# Editing a nanobody against SUMO

The starting design is a nanobody that sits side-on against small ubiquitin-related modifier (SUMO), using its framework as well as its three binding loops, the CDRs.

Target sequence: MSEGEEKKEVKPETDHINLKVHGQDGSVVQFKIKRHTALKKLIHAYCERAGVRKEGVRFRFDGNPINENDTPNMLDMDDGDTIDVFQQQTGGRS

Starting nanobody: QVQLVESGGGLVQPGRSLRLSCAASGYDLSKSTMAWYRQAPGKQRELVASIKIDGEEFYADSVKGRFTISRDNGKNTVYLQMNSLKPEDTAVYYCNVIYRGYWGQGTQVTVSS

Predicted starting complex, target first:
Amino acid sequence: MSEGEEKKEVKPETDHINLKVHGQDGSVVQFKIKRHTALKKLIHAYCERAGVRKEGVRFRFDGNPINENDTPNMLDMDDGDTIDVFQQQTGGRS
Amino acid sequence: QVQLVESGGGLVQPGRSLRLSCAASGYDLSKSTMAWYRQAPGKQRELVASIKIDGEEFYADSVKGRFTISRDNGKNTVYLQMNSLKPEDTAVYYCNVIYRGYWGQGTQVTVSS
Repeated sequence: MSEGEEKKEVKPETDHINLKVHGQDGSVVQFKIKRHTALKKLIHAYCERAGVRKEGVRFRFDGNPINENDTPNMLDMDDGDTIDVFQQQTGGRS
Repeated sequence: QVQLVESGGGLVQPGRSLRLSCAASGYDLSKSTMAWYRQAPGKQRELVASIKIDGEEFYADSVKGRFTISRDNGKNTVYLQMNSLKPEDTAVYYCNVIYRGYWGQGTQVTVSS
């Protein structure tokens, strides 16, 4: 059974976590976002900063697809976690 | 090896209920955040609900108030109770262990007259 008192409880001491967005070109953009905020704010900010259309990219967390209304809480994201960006139409379809 | 097996899917009329189960072997589900995803034909797989180790539950807006995620650690099983089903809930539903990359094979839910 769990150790209770000896287990270090991981509580968000702040509302915000830092997430790293990895582009396929090796670029990394860091965003600060609240755990309960929809990731669409991060998606929109990334696309605007990177000069790409949202429809042309996909976002994944540890292999799991991210949709606009997902939150860090829903995906159990922690500070320092990485989101990967993939182009939808690079080189055509396979 | 780790295996997740979803069950409980089927064909139902709108307004009806289904309860999905995901039974695990080779992994203790109580140690992870568990999630249900779904994928409709031609769409990307989307997160429907998740439940953290401490029992906190999260839901996609499209299912809030209709779906309930739960777990029974004694049976090493996670559930998705789906009430007031709509045609747009039609999809293959997948069980997932967050951070571990374990996925079940999926169970089909079809909501149609």

Residues are numbered sequentially along each chain, not by an antibody convention. The nanobody's CDRs gather around the target's short N73–L75 helix and the acidic loop that follows, which carries D76, D78 and D81. From the framework, L47 rests against target D70, M74 and L75, while Y37 and W103 meet target N64.

All structures and outcomes here are computer predictions, not lab measurements. Each candidate is made from the best design so far, called the baseline, and compared with it.

## 1. What do T33R and F58H do together?

T33 in CDR1 hydrogen-bonds to target D76, and F58 in CDR2 lies against target N73 and M74. The candidate is expected to be a much weaker binder and is dropped. It has no reliable placement on the target. Arginine may be too bulky here despite its complementary charge, but neither edit is tested alone.

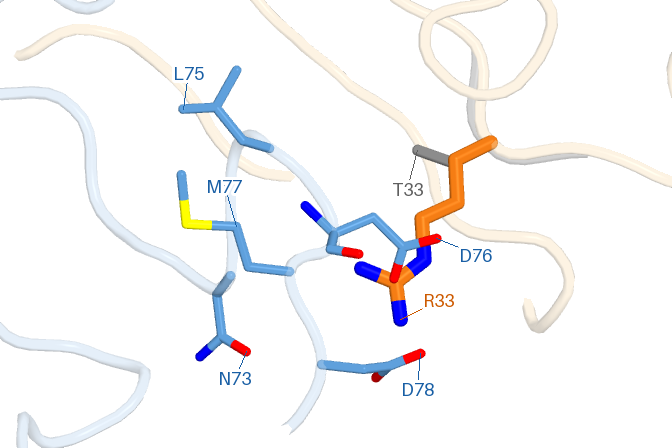
T33R laid onto the baseline pose near target N73, D76 and D78, with the old side chain gray, the new one orange and target residues blue. The close-ups each come from a single predicted structure, whose polar contacts are dashed; the text goes by what most predictions agree on, which may be fewer bonds.

## 2. How does K52H fare with N96E?

K52 in CDR2 forms a salt bridge with target D76 and a hydrogen bond with N73, while N96 in CDR3 hydrogen-bonds to target N64. The pair is predicted to be very harmful, so the baseline stays. No dependable pose emerges. Giving up a positive charge while adding a negative one plausibly suits this acidic surface poorly.

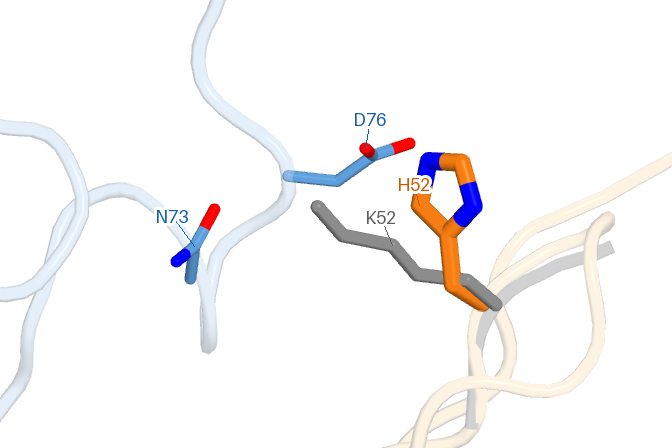
K52H overlaid on the baseline pose, beside target N73 and D76.

## 3. What does Y99H change?

Y99 in CDR3 touches target F61 and hydrogen-bonds to D81 and the backbone of D76. With histidine, the nanobody is expected to be a stronger binder, and Y99H enters the baseline.

H99 keeps the F61 contact and the backbone bond, and trades D81 for hydrogen bonds to target D62 and D76. The smaller ring, with its two nitrogens, may fit more neatly among these aspartates.

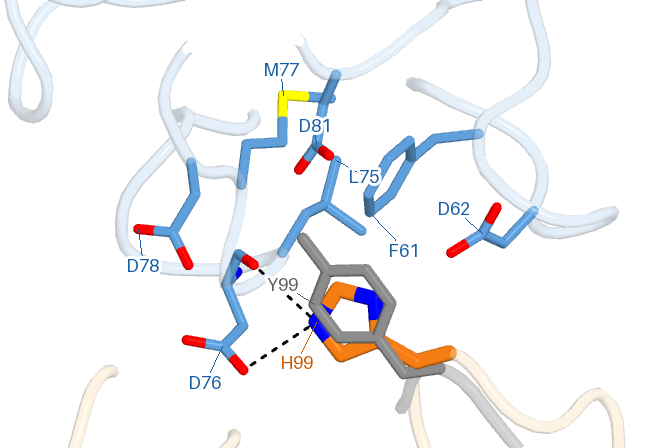
Y99H among target F61, D62, D76 and D81.

## 4. What happens with T33A and K52L?

Both of the nanobody's old side chains engage target D76, T33 through a hydrogen bond and K52 through a salt bridge. A much weaker binder is expected, and the edits are discarded. The pose is uncertain, but neither new side chain is polar, so D76 probably loses partners on both fronts.

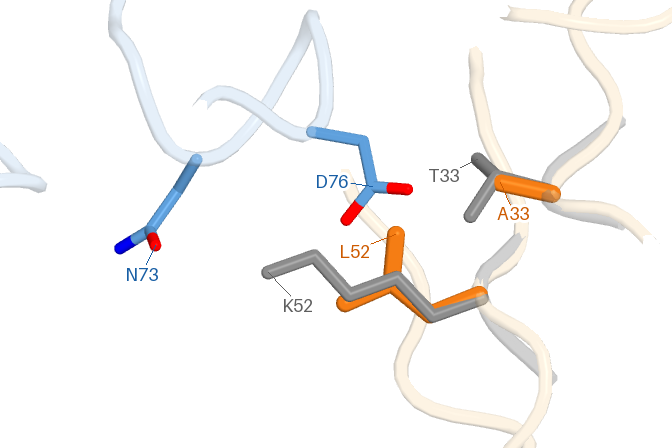
K52L and T33A laid onto the baseline pose, with target N73 and D76.

## 5. What about K52S?

The nanobody's K52 reaches along target N73 to pair with D76. Shortening it to serine is predicted to be very harmful, and lysine stays. There is no trustworthy pose to inspect. Since serine is still polar, the likely losses are reach and charge.

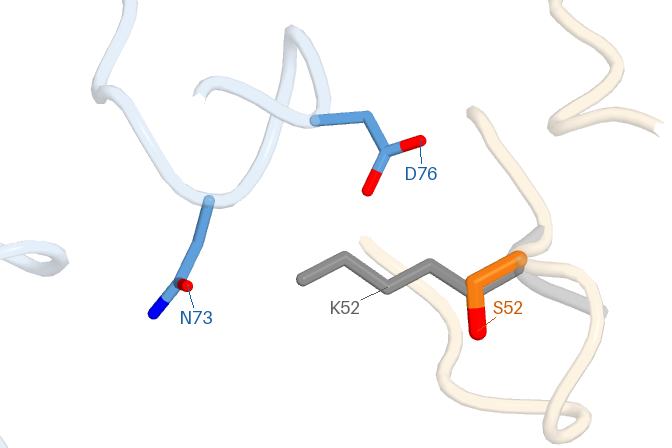
K52S superimposed on the baseline pose near target N73 and D76.

## 6. How does F58M compare?

The ring of the nanobody's F58 covers target N73 and M74. Methionine is predicted to be harmless but no real gain, so it is not adopted. M58 touches the same residues, suggesting that an aromatic ring is optional. Elsewhere, nanobody Q44 and E56 gain hydrogen bonds to target R58 and N73, respectively, without shifting the result.

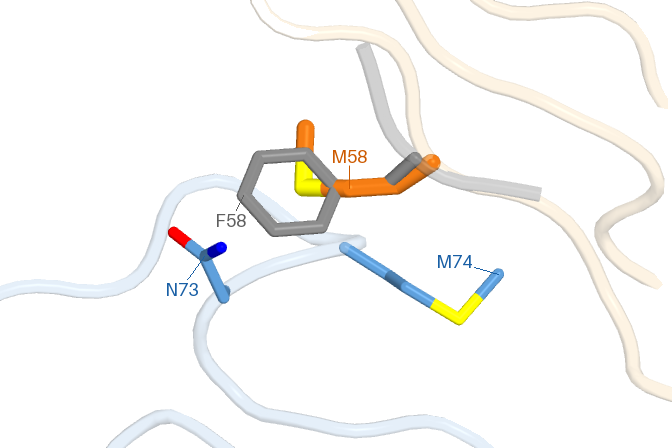
F58M beside target N73 and M74.

## 7. And F58Q?

This edit puts a polar amide where the nanobody's F58 meets target N73 and M74. Expected binding is about the same, and the baseline keeps phenylalanine. Q58 retains only the M74 contact, while nanobody E56 picks up a hydrogen bond to N73, which may compensate.

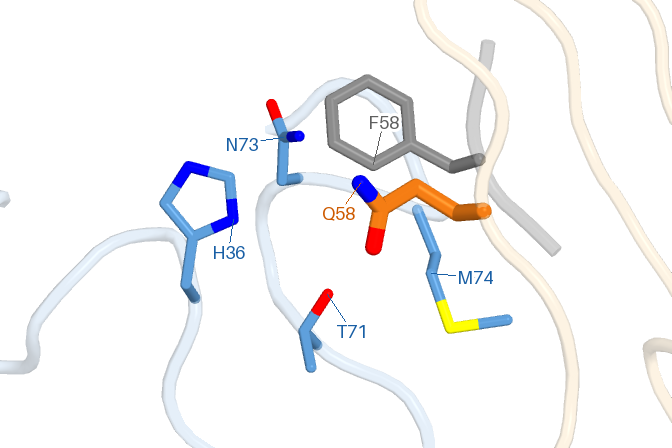
F58Q with target H36, T71, N73 and M74.

## 8. What does K52L do alone?

Leucine again replaces the lysine that meets target N73 and D76, this time with nanobody T33 intact. The candidate is expected to be a weaker binder and is set aside.

L52 only grazes those target residues, and the lost salt bridge is a likely cause. The setback is smaller than in candidate 4, which suggests that T33 offers some support when the lysine is missing.

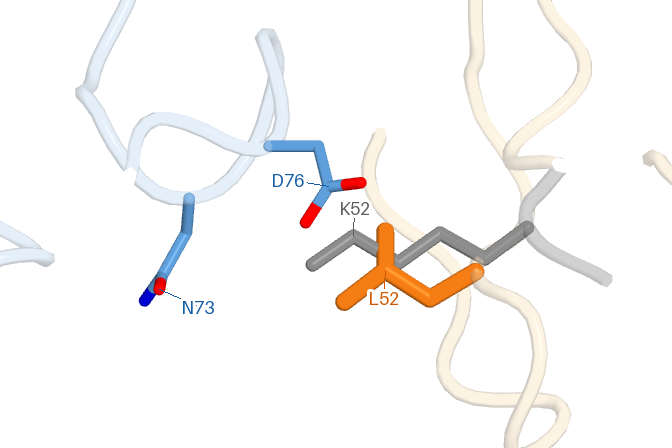
K52L next to target N73 and D76.

## 9. What comes of S50N?

S50 in CDR2 hydrogen-bonds to the backbone of target M74. The edit is predicted to be very harmful, so serine remains. No convincing pose is found. Asparagine can also donate a hydrogen bond, but it may be too large to sit this close to the helix.

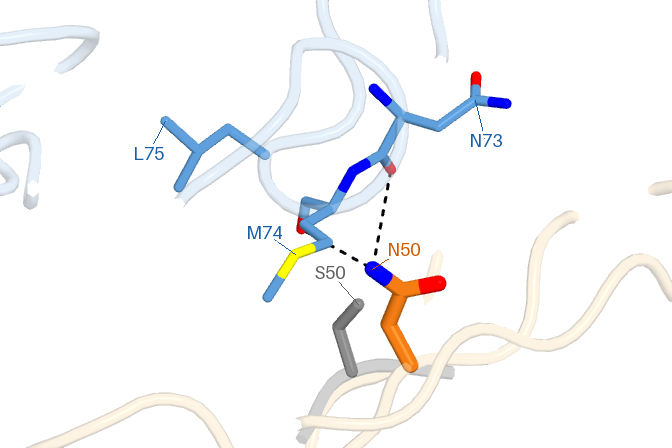
S50N laid onto the baseline pose by target N73, M74 and L75.

## 10. Does I98L make a difference?

I98 in CDR3 makes a hydrophobic contact with target L75. Switching to its isomer is predicted to be helpful, and I98L joins Y99H in the baseline. L98 touches the same residue, so the contacts alone don't explain the gain. Branching farther from the backbone might let it settle more comfortably.

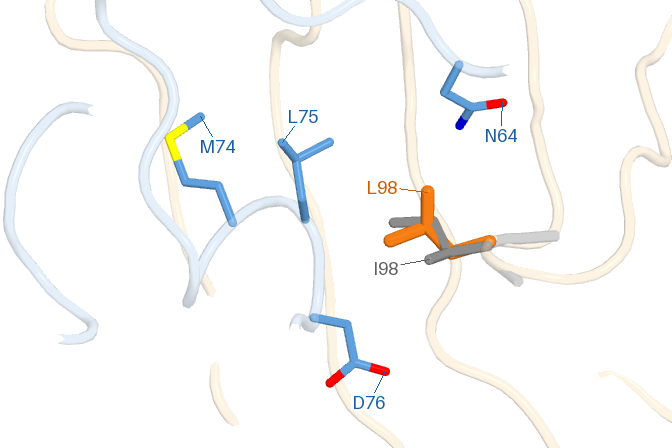
I98L with target N64, M74, L75 and D76.

## 11. What if K52L comes with Y59M?

In this baseline, nanobody K52 pairs with target D76 but also lies near the target's positively charged R35. Y59 in CDR2 only brushes target M74. The result is expected to be a weaker binder, and neither edit is kept.

L52 makes little contact with N73 or D76, and M59 stays peripheral. Any relief from repulsion by R35 seems too small to repay the loss of lysine's contacts.

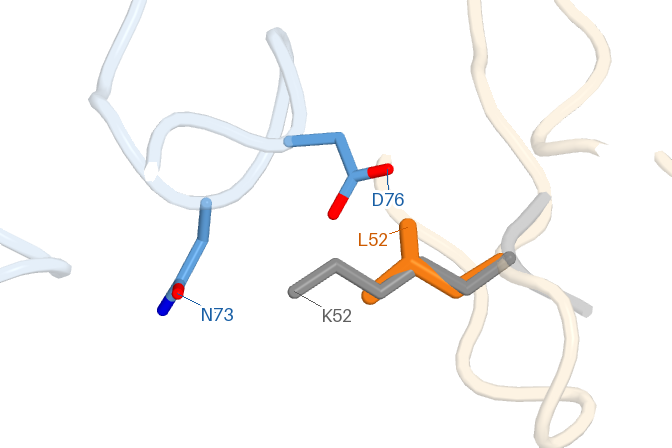
K52L shown against target N73 and D76.

## 12. What is the effect of N96A?

The nanobody's N96 hydrogen-bonds to target N64, as does framework Y37. Trimming it to alanine is predicted to be very harmful, and the baseline holds.

A96 has no lasting contact with the target, and Y37 loses its hold on N64 too. The asparagine probably organizes a small polar network, so removing it costs more than its own bond.

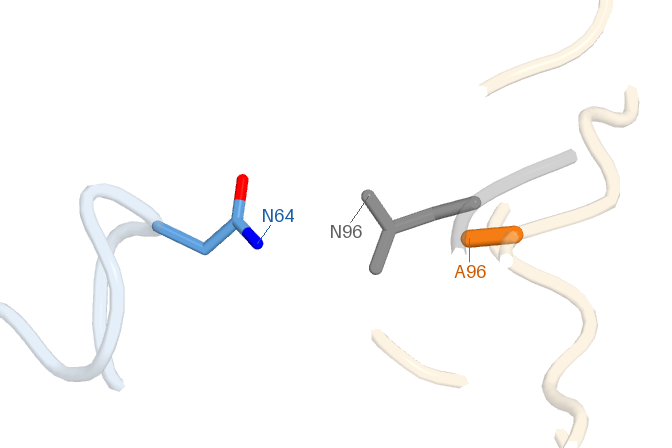
N96A beside target N64.

## 13. How do L98Y and H99K fare together?

In CDR3, L98 rests on target L75, while H99 touches F61 and hydrogen-bonds to D62 and D76. This candidate is expected to be a much weaker binder and goes no further.

Y98 spreads across target M74, L75 and D76 and bonds to the M74 backbone. K99 keeps F61 and the D76 backbone bond, exchanging histidine's other bonds for a salt bridge to target D78. These reasonable-looking contacts don't explain the drop, although the larger tyrosine could be crowding the loop.

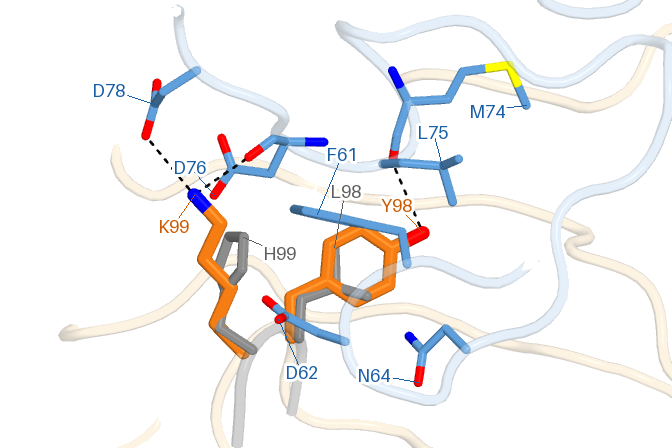
L98Y and H99K among target F61, D62, M74, L75, D76 and D78.

## 14. How do T33A and H99K fare together?

The nanobody's T33 and H99 both hydrogen-bond to target D76, and H99 also reaches D62. The combination is predicted to be helpful, and both edits enter the baseline.

A33 still touches D76. K99 lies against target F61 and D76, keeps the backbone bond and forms salt bridges with D78 and D81. Nanobody K52 regains its hydrogen bond to target N73, while framework Q44 lets go of target P65 and N67.

Better charge pairing with the acidic loop is a plausible reason, though neither edit can take the credit alone. Each also appears in a discarded pair, so the accompanying edit seems to matter.

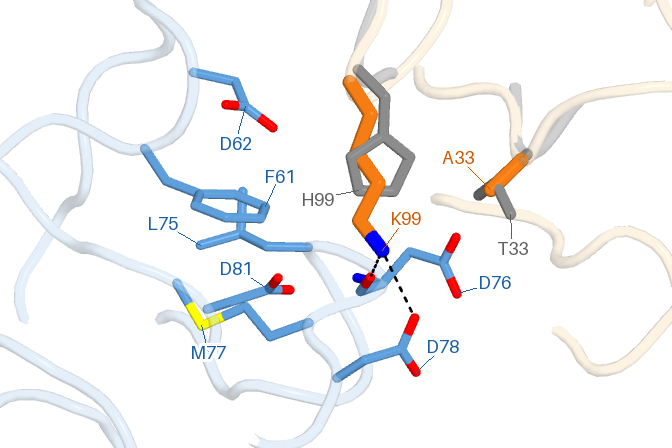
T33A and H99K with target F61, D76, D78 and D81.

## 15. What do F58Y and Y59V change?

In CDR2, F58 sits on target N73 and M74, and Y59 hardly reaches M74. Together the edits are predicted to be neutral, leaving the baseline as it is. Y58 covers the same patch and V59 remains marginal, which likely explains why so little changes.

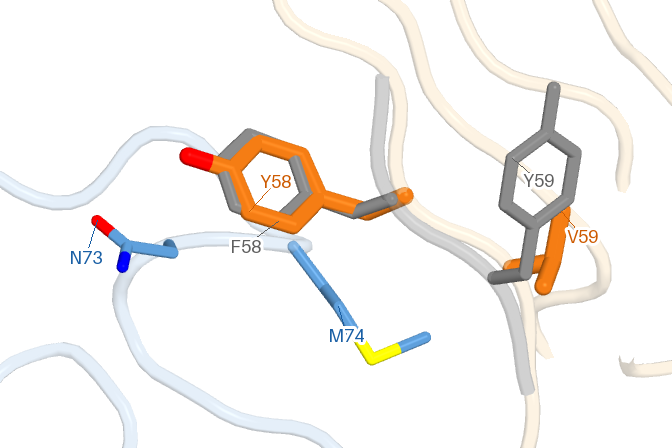
F58Y and Y59V near target N73 and M74.

## 16. What happens with S50W?

Tryptophan replaces the small nanobody serine that bonds to the backbone of target M74. A much weaker binder is expected, and the edit is rejected. The nanobody adopts a different pose, with W50 against target F86. As with asparagine, the original site probably lacks room for the larger side chain.

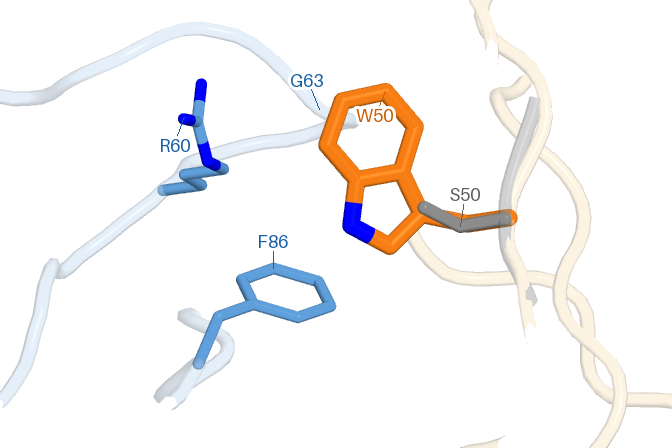
S50W with the old binder laid onto the new pose, near target R60, G63 and F86.

## What this target wants from a binder

The best design overall carries T33A, I98L and Y99K, the last reached by way of histidine. Its interface is modelled with confidence, and it is expected to be a much stronger binder than the start.

Final nanobody: QVQLVESGGGLVQPGRSLRLSCAASGYDLSKSAMAWYRQAPGKQRELVASIKIDGEEFYADSVKGRFTISRDNGKNTVYLQMNSLKPEDTAVYYCNVLKRGYWGQGTQVTVSS

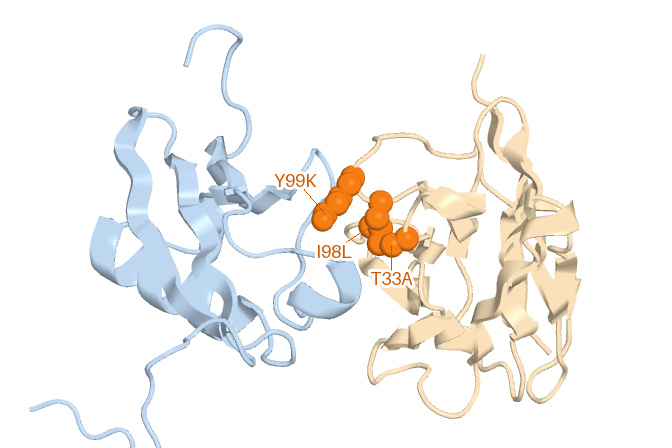
The whole final complex, with the target pale blue, the binder pale orange and the side chains changed by T33A, I98L and Y99K as orange spheres.

The predictions favor long, positive side chains facing the target's acidic loop. Nanobody K99 pairs with D78 and D81, while K52 holds N73 and touches D76, though without its earlier salt bridge. They also favor leucine at 98 against target L75, a small serine at 50 for the M74 backbone, and asparagine at 96 working with Y37 on target N64.

Nanobody position 58 is forgiving, accepting methionine, glutamine or, alongside Y59V, tyrosine. Alanine works at 33 with both lysines present. The predictions argue against replacing K52, enlarging S50 or removing the N96 amide. Bulky residues at 33 and 98 also look risky, although that evidence comes only from paired edits.